Biochemist: What is the target, and where is the antibody meant to sit?

Structural biologist: It is the anti-sigma F factor antagonist, a regulator of sporulation in Bacillota. The modelled site is a mostly helical surface with adjoining loops. All structures and binding effects here are computed estimates, which only experiments could confirm.

Biochemist: The target sequence is: MGEIVKVKDDMLKINLKGEIDHHIASIIKDEIDRYIEKHKIKNILFNFKDVSFMDSSGVGMIIGRYKKLQKTGGKIGVIYLTPQVKKIFDISGLLNIVNCFRDEREAIEKL

The starting antibody Fv is: VH: QITLKESGPTLVKPTQTLTLTCTVSGFSLTDYAVHWIRQPPGKALEWLGVIFAGGPTLYNAAFMSRLTITKDNSKNQVVLTMNNMDPVDTATYYCARDEDDIFGFQYWGQGTLVTVSS VL: DIQMTQSPSSLSASVGDRVTITCKASQDIFNSVAWYQQKPGKAPKLLIYDASKRHTGVPDRFSGSGYGTDFTFTISSLQPEDIATYFCQQNSFIRPTFGQGTKLEIK

Predicted complex (target, then binder):
Amino acid sequence: MGEIVKVKDDMLKINLKGEIDHHIASIIKDEIDRYIEKHKIKNILFNFKDVSFMDSSGVGMIIGRYKKLQKTGGKIGVIYLTPQVKKIFDISGLLNIVNCFRDEREAIEKL
Amino acid sequence: QITLKESGPTLVKPTQTLTLTCTVSGFSLTDYAVHWIRQPPGKALEWLGVIFAGGPTLYNAAFMSRLTITKDNSKNQVVLTMNNMDPVDTATYYCARDEDDIFGFQYWGQGTLVTVSS
Amino acid sequence: DIQMTQSPSSLSASVGDRVTITCKASQDIFNSVAWYQQKPGKAPKLLIYDASKRHTGVPDRFSGSGYGTDFTFTISSLQPEDIATYFCQQNSFIRPTFGQGTKLEIK
């Protein structure tokens, strides 16, 4: 499933792992929502380095978090998109709403 | 209390540009995305696009070359612009509000019928 | 695009009958289906979301079920006010698609 780490006071980093199916997407959604409410998270960074697959439920999870963060002017960043996942981002339209970065340092600096 | 209302011309000639305005009340455009959806007479609904609370837009690929969605948050208005209208674009045009946790459209405008003919 | 194929396209039933409408997705969409009622000249009304969850204020005679690609919408006992077109919507992607609708008439 992966690791969730708070970076800065208002940024959450999600280290995704494996296959993002509807079960995993639901778990990640609930954990992110808990952090947003408890810690006033404004920005989210998704790390896809160890992600081998993502289906439409993963797309929906990202879009739902994007909609939630926009209420506070927050943004979503992504790093380490694999070719397979990048193709999913392209055809789903996610590249129009997330910010892509080279690495975590760039994301933390610019997000 | 939440309402959306479409306004604009009901008759457009082929090749002209359609401009429709969705005026919203009871919520802020800085909090919610608004979609445009149309329904040709007797046919299925077709999703046209969305403008998110933060301003980014996404469009149905079939329409993206001639479709623009903009908004003015202070006027509570979302504007659909569709170039090069054709008789096949005759439809009732709706705006609808997206919900945070419900992946469906709870709040719709009443719709406006736009007829494209000579 | 995920295609939503709905059947039947029209249906005639008597008051009190059980009515069943089906919707098939062209690929796995899990439970990401909504069902709408649309009366002539009116905007669609959301009845069911997440395949089986009844929206607030919707009578309990309306229900939904399904997972994956095959989804069912049921009216347990048809009432005169239920004359409308009913359609499904997939919402598993950012780009929703809709079934073509089922026109329901009373005999």

Numbering runs sequentially along each chain. H: and L: mark the heavy and light chains, and target residues have no prefix. The first candidate has S to R at position L:92, in CDR-L3. What happens?

Structural biologist: The serine has no consistent contact with the target. Predicted affinity is lower with arginine. No reliable complex emerges, so the cause is unclear.

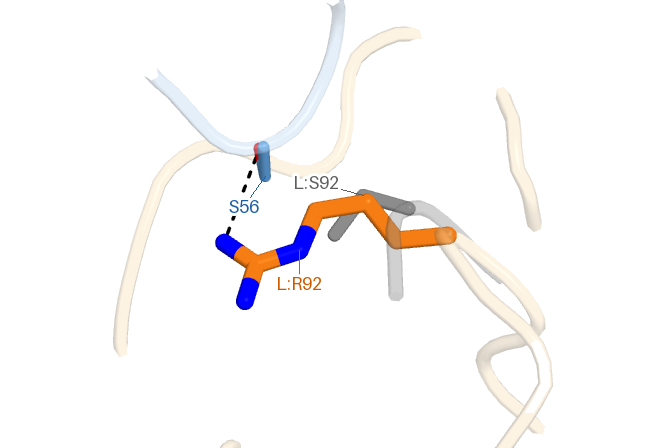
S to R at position L:92 near target S56, with the old side chain gray, the new one orange and target residues blue. The close-ups each come from a single predicted structure, whose polar contacts are dashed; the discussion ignores those that don't recur across predictions.

Biochemist: And G to E at position H:54, in CDR-H2?

Structural biologist: The glycine just grazes Q70. The mutation is computed to be unfavorable. Its geometry is uncertain, but the loop may need glycine's small size or flexibility.

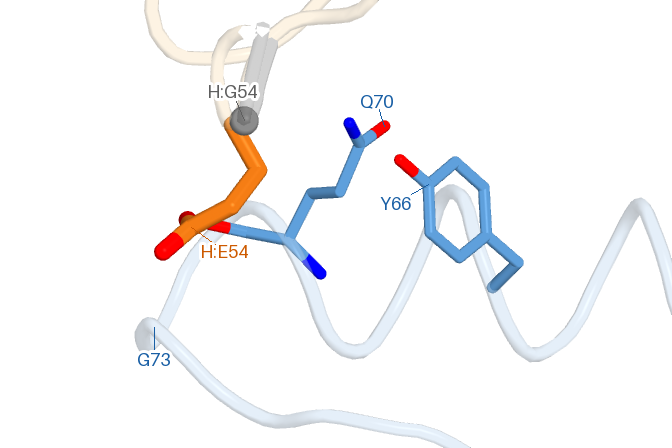
G to E at position H:54, with target Y66, Q70 and G73.

Biochemist: What about P to Y at position H:56, in the same loop?

Structural biologist: Proline lightly brushes Y66 and Q70. Tyrosine is predicted to be neutral, so the parent sequence stays. It lies against N96 and I97 and hydrogen-bonds to the N96 backbone, while L:F93 gains contact with target S92. Added contacts evidently need not bring a benefit.

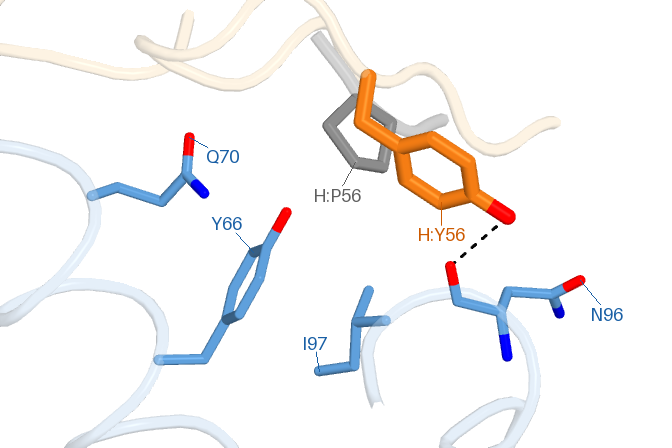
P to Y at position H:56, with target Y66, Q70, N96 and I97.

Biochemist: Next is D to G at position H:98, in CDR-H3.

Structural biologist: The aspartate rests against K67 and forms a salt bridge with it. This candidate is less likely to bind, by the model. It cannot be placed reliably, but losing that charge pair is a plausible cause.

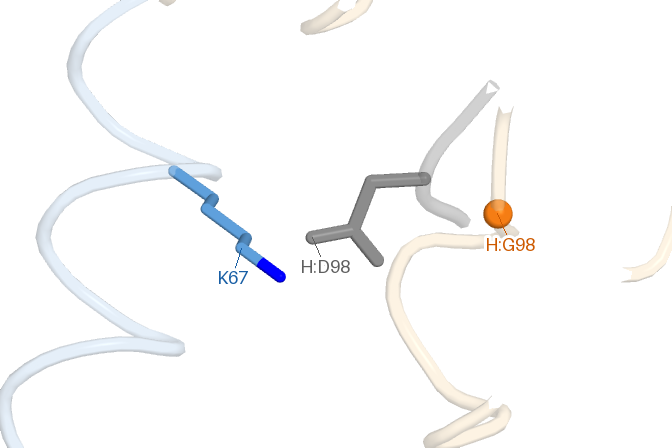
D to G at position H:98, with target K67.

Biochemist: Suppose D to Q at position H:98 comes with F to N at position L:30, in CDR-L1?

Structural biologist: The aspartate pairs with K67, and the phenylalanine skims D55 and S56. Together the mutations are predicted to be deleterious, and the pose is uncertain. Glutamine, like glycine, cannot form the salt bridge, though either mutation could be responsible.

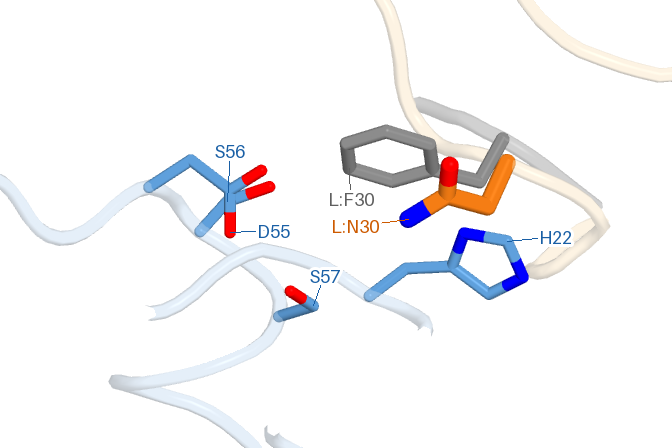
F to N at position L:30, overlaid on the parent's pose, with target H22, D55, S56 and S57.

Biochemist: How does G to Y at position H:54 fare?

Structural biologist: This is again the glycine at the edge of Q70. Predicted affinity is lower, with no dependable structure. Since acidic and aromatic replacements both lose ground, the loop may have trouble accommodating a sizeable side chain.

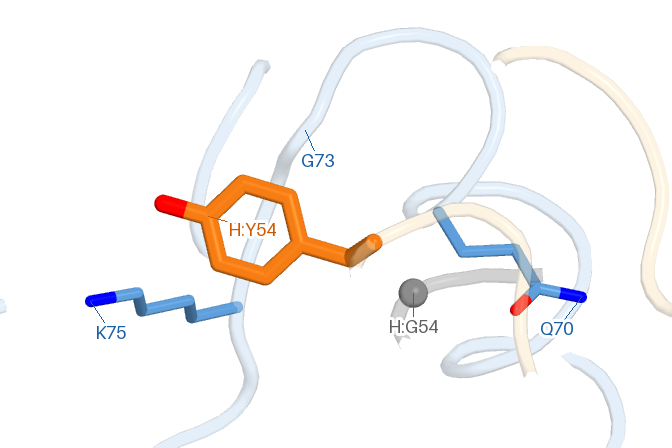
G to Y at position H:54, with target Q70, G73 and K75.

Biochemist: And E to A at position H:99, in CDR-H3?

Structural biologist: The glutamate hydrogen-bonds to K67 through its backbone. Alanine is computed to be unfavorable and leaves the pose unresolved. It has the same backbone, so that contact does not explain the result. Perhaps negative charge matters near the target's lysines.

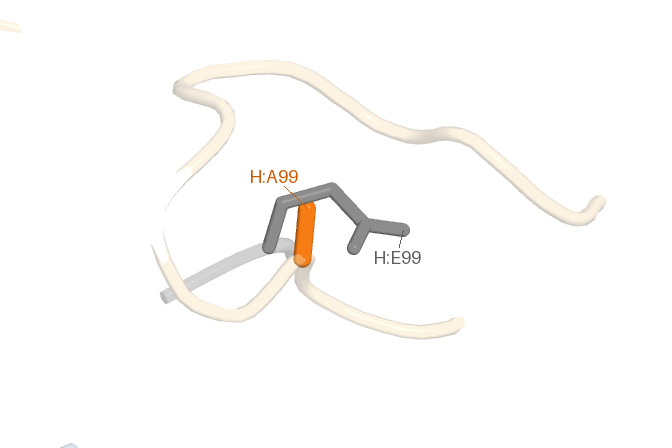
E to A at position H:99, with no target residue close enough to draw.

Biochemist: What does P to K at position H:56 do?

Structural biologist: The proline has only glancing contact with Y66 and Q70. Predicted affinity is much higher with lysine, and this becomes the parent sequence. Lysine hydrogen-bonds to the N96 backbone, H:F52 gains contact with Q70, and L:F30 meets target F53. Tyrosine also bonds to N96 without benefit, so that bond alone is insufficient. Lysine's charge or flexibility may let the wider interface settle better.

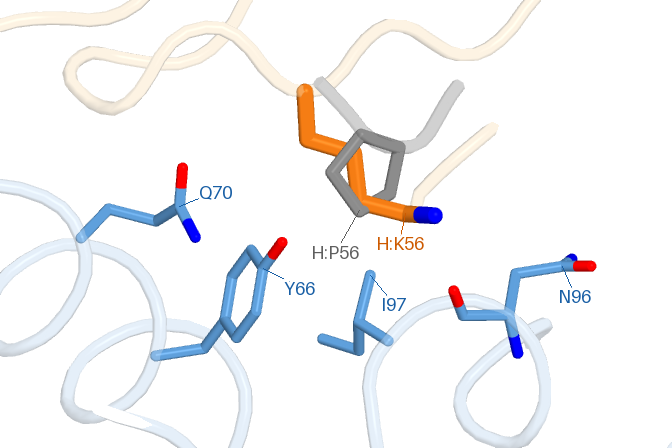
P to K at position H:56, with target Y66, Q70, N96 and I97.

Biochemist: Then D to Q at position H:31, in CDR-H1?

Structural biologist: The aspartate hardly reaches K71. The mutation is predicted to be beneficial and is carried forward. Glutamine lies against K71, perhaps thanks to its extra length, although L:F30 loses contact with F53.

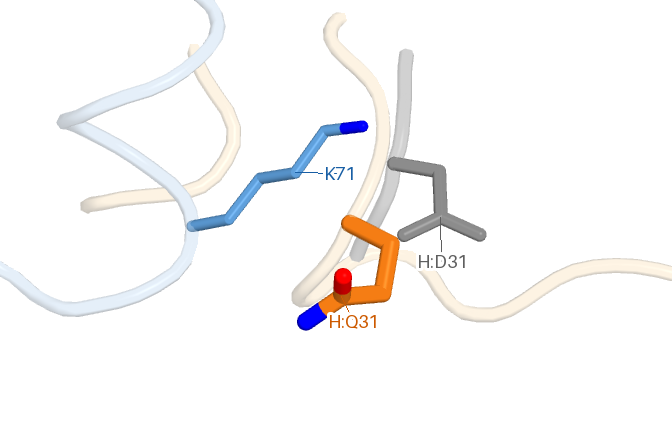
D to Q at position H:31, with target K71.

Biochemist: What about I to F at position L:94, in CDR-L3?

Structural biologist: Isoleucine nestles against I63, G93 and I97, and its backbone hydrogen-bonds to that of target S92. By the model, this candidate is less likely to bind. Phenylalanine keeps only the I63 contact. The heavy chain gains contacts with I97 and a hydrogen bond to K71, but H:F52 leaves Q70 and H:K56 loses its N96 bond. The ring probably fits poorly and shifts the interface.

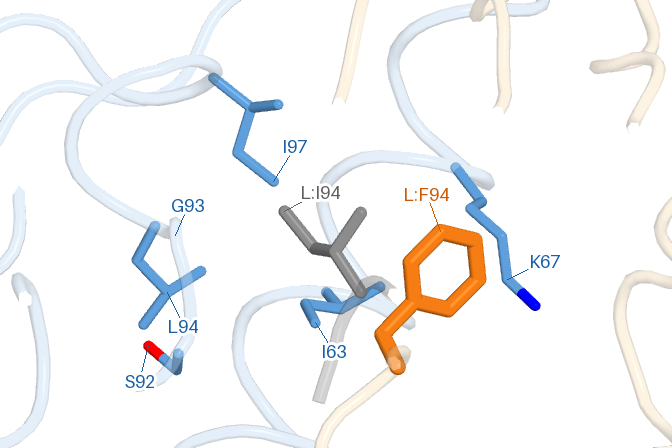
I to F at position L:94, with target I63, K67, S92, G93, L94 and I97.

Biochemist: And D to I at position H:101, in CDR-H3?

Structural biologist: The aspartate forms a salt bridge with R65. Isoleucine is computed to be strongly unfavorable. There is no trustworthy complex to inspect, but a hydrophobic side chain would leave R65 without its charged partner.

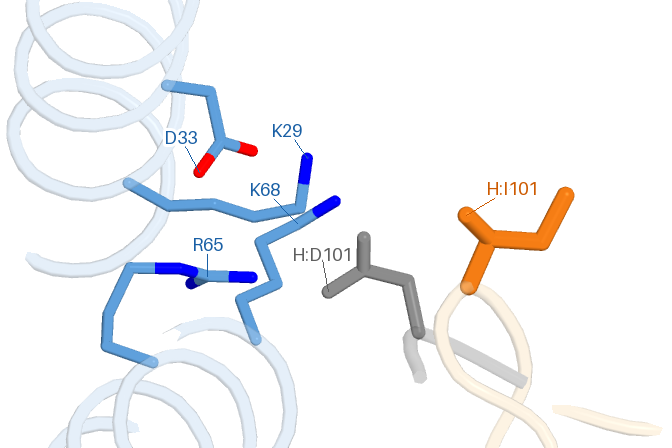
D to I at position H:101, overlaid on the parent's pose, with target K29, D33, R65 and K68.

Biochemist: The next candidate combines S to L at position L:92 with I to K at position L:94.

Structural biologist: In this parent sequence the serine hydrogen-bonds to S56, while the isoleucine sits against I63, G93 and I97. Predicted affinity is far lower, and the placement is uncertain. Putting a charge on that hydrophobic patch could be costly, but the two effects cannot be separated.

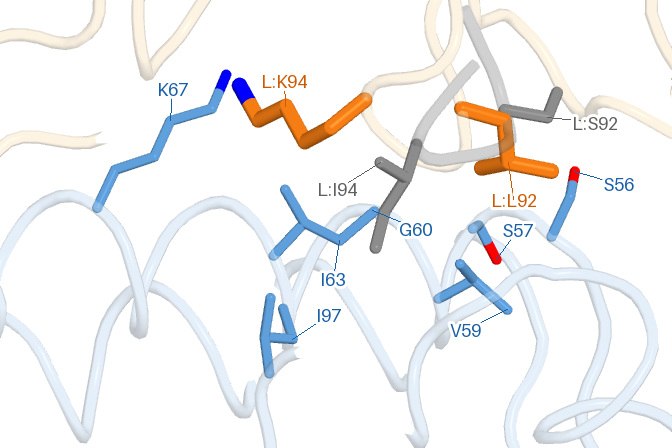
S to L at position L:92 and I to K at position L:94, overlaid on the parent's pose, with target residues including S56, V59, I63 and I97.

Biochemist: What about S to F at position L:92?

Structural biologist: Serine offers that hydrogen bond to S56. With phenylalanine the antibody is more likely to bind, by the model, giving a new parent sequence. The ring contacts target S56, V59, I91 and S92. Meanwhile L:N31 hydrogen-bonds to S56, L:F30 regains F53 and L:F93 meets I91, though H:K56 loses its N96 bond. Covering this partly hydrophobic surface probably helps, and arginine would suit it less well.

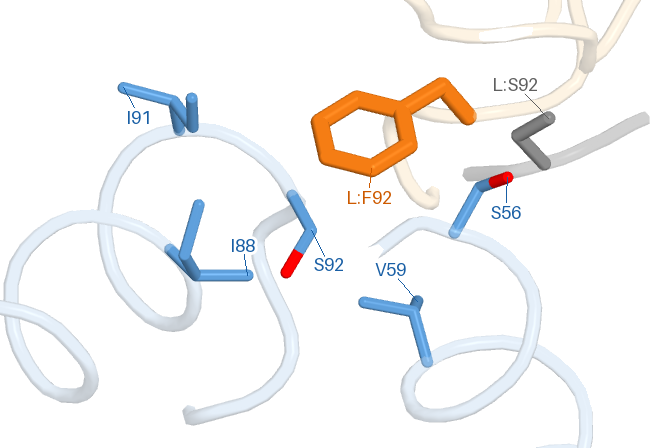
S to F at position L:92, with target S56, V59, I88, I91 and S92.

Biochemist: And G to R at position H:55, together with F to M at position L:93?

Structural biologist: The glycine, in CDR-H2, brushes Q70, and the phenylalanine, in CDR-L3, lies over target I91, S92 and G93. The pair is computed to be favorable, and both join the parent sequence. Arginine still only grazes Q70, and methionine keeps just S92. The bond from H:K56 to N96 returns, while L:I94 loses I63. These contacts do not clearly explain the gain, and neither mutation can take sole credit.

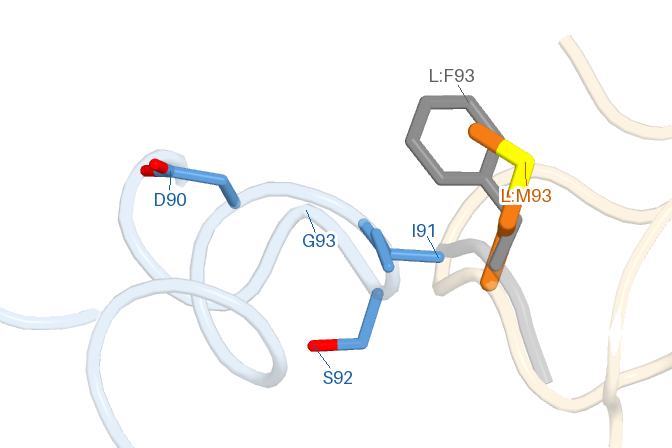
F to M at position L:93, with target D90, I91, S92 and G93.

Biochemist: How about S to N at position L:32, in CDR-L1?

Structural biologist: Serine makes marginal contact with S56. The mutation is predicted to be strongly deleterious. Asparagine does hydrogen-bond to S56, and L:F92 reaches I88, but L:F30 loses F53 and H:D101 moves away from K29 and the like-charged D33. The larger side chain may disturb the overall fit, though the contacts hardly account for so large an effect.

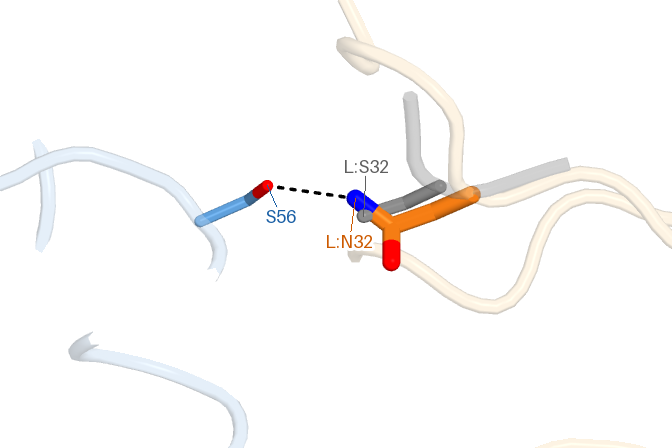
S to N at position L:32, with target S56.

Biochemist: And R to N at position H:55?

Structural biologist: Arginine only skims Q70. Predicted affinity is about the same, so the parent sequence keeps arginine. Asparagine sits just as loosely, suggesting that positive charge is unimportant here.

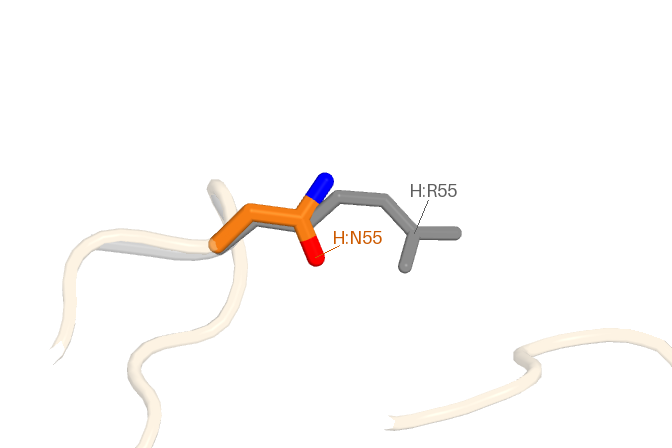
R to N at position H:55, with no target residue close enough to draw.

Biochemist: Which candidate comes out best overall?

Structural biologist: The one carrying H:Q31, H:R55, H:K56, L:F92 and L:M93, whose modelled interface is confident and whose predicted affinity is far higher than at the start. Its sequence is: VH: QITLKESGPTLVKPTQTLTLTCTVSGFSLTQYAVHWIRQPPGKALEWLGVIFAGRKTLYNAAFMSRLTITKDNSKNQVVLTMNNMDPVDTATYYCARDEDDIFGFQYWGQGTLVTVSS VL: DIQMTQSPSSLSASVGDRVTITCKASQDIFNSVAWYQQKPGKAPKLLIYDASKRHTGVPDRFSGSGYGTDFTFTISSLQPEDIATYFCQQNFMIRPTFGQGTKLEIK

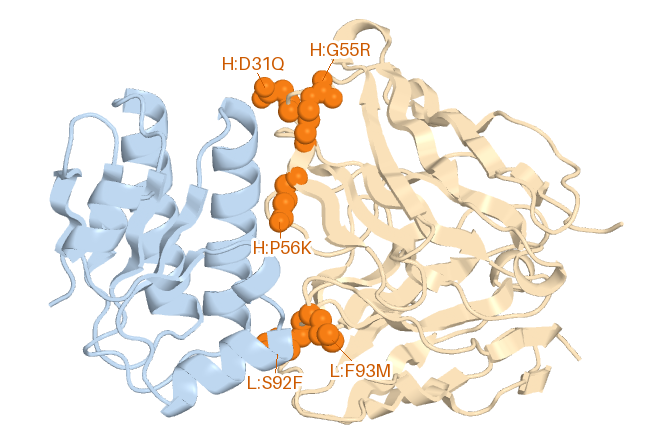
The whole final complex, with the target pale blue, the binder pale orange and side chains that differ from the start as orange spheres.

Biochemist: So what does this target want from a binder?

Structural biologist: The predictions favor an acidic CDR-H3 facing the target's basic residues. H:D98 pairs with K67, H:D100 with K71 and H:D101 with R65, and H:E99 is preferred over alanine. Nearby they favor glutamine at H:31 against K71, glycine at H:54 bonding through its backbone to Q70, and lysine at H:56 reaching the N96 backbone. H:F52 covers Y66, K67 and Q70, and H:F103 covers G60 and I63, although neither ring is varied here.

In the light chain they favor an aromatic ring at L:92 over V59 and I91, isoleucine at L:94 against G93 and I97, and a small serine at L:32. Methionine at L:93 is supported only as part of a pair, while H:55 accepts arginine or asparagine. They argue against removing the CDR-H3 acids, enlarging H:54, L:32 or L:94, and placing arginine at L:92.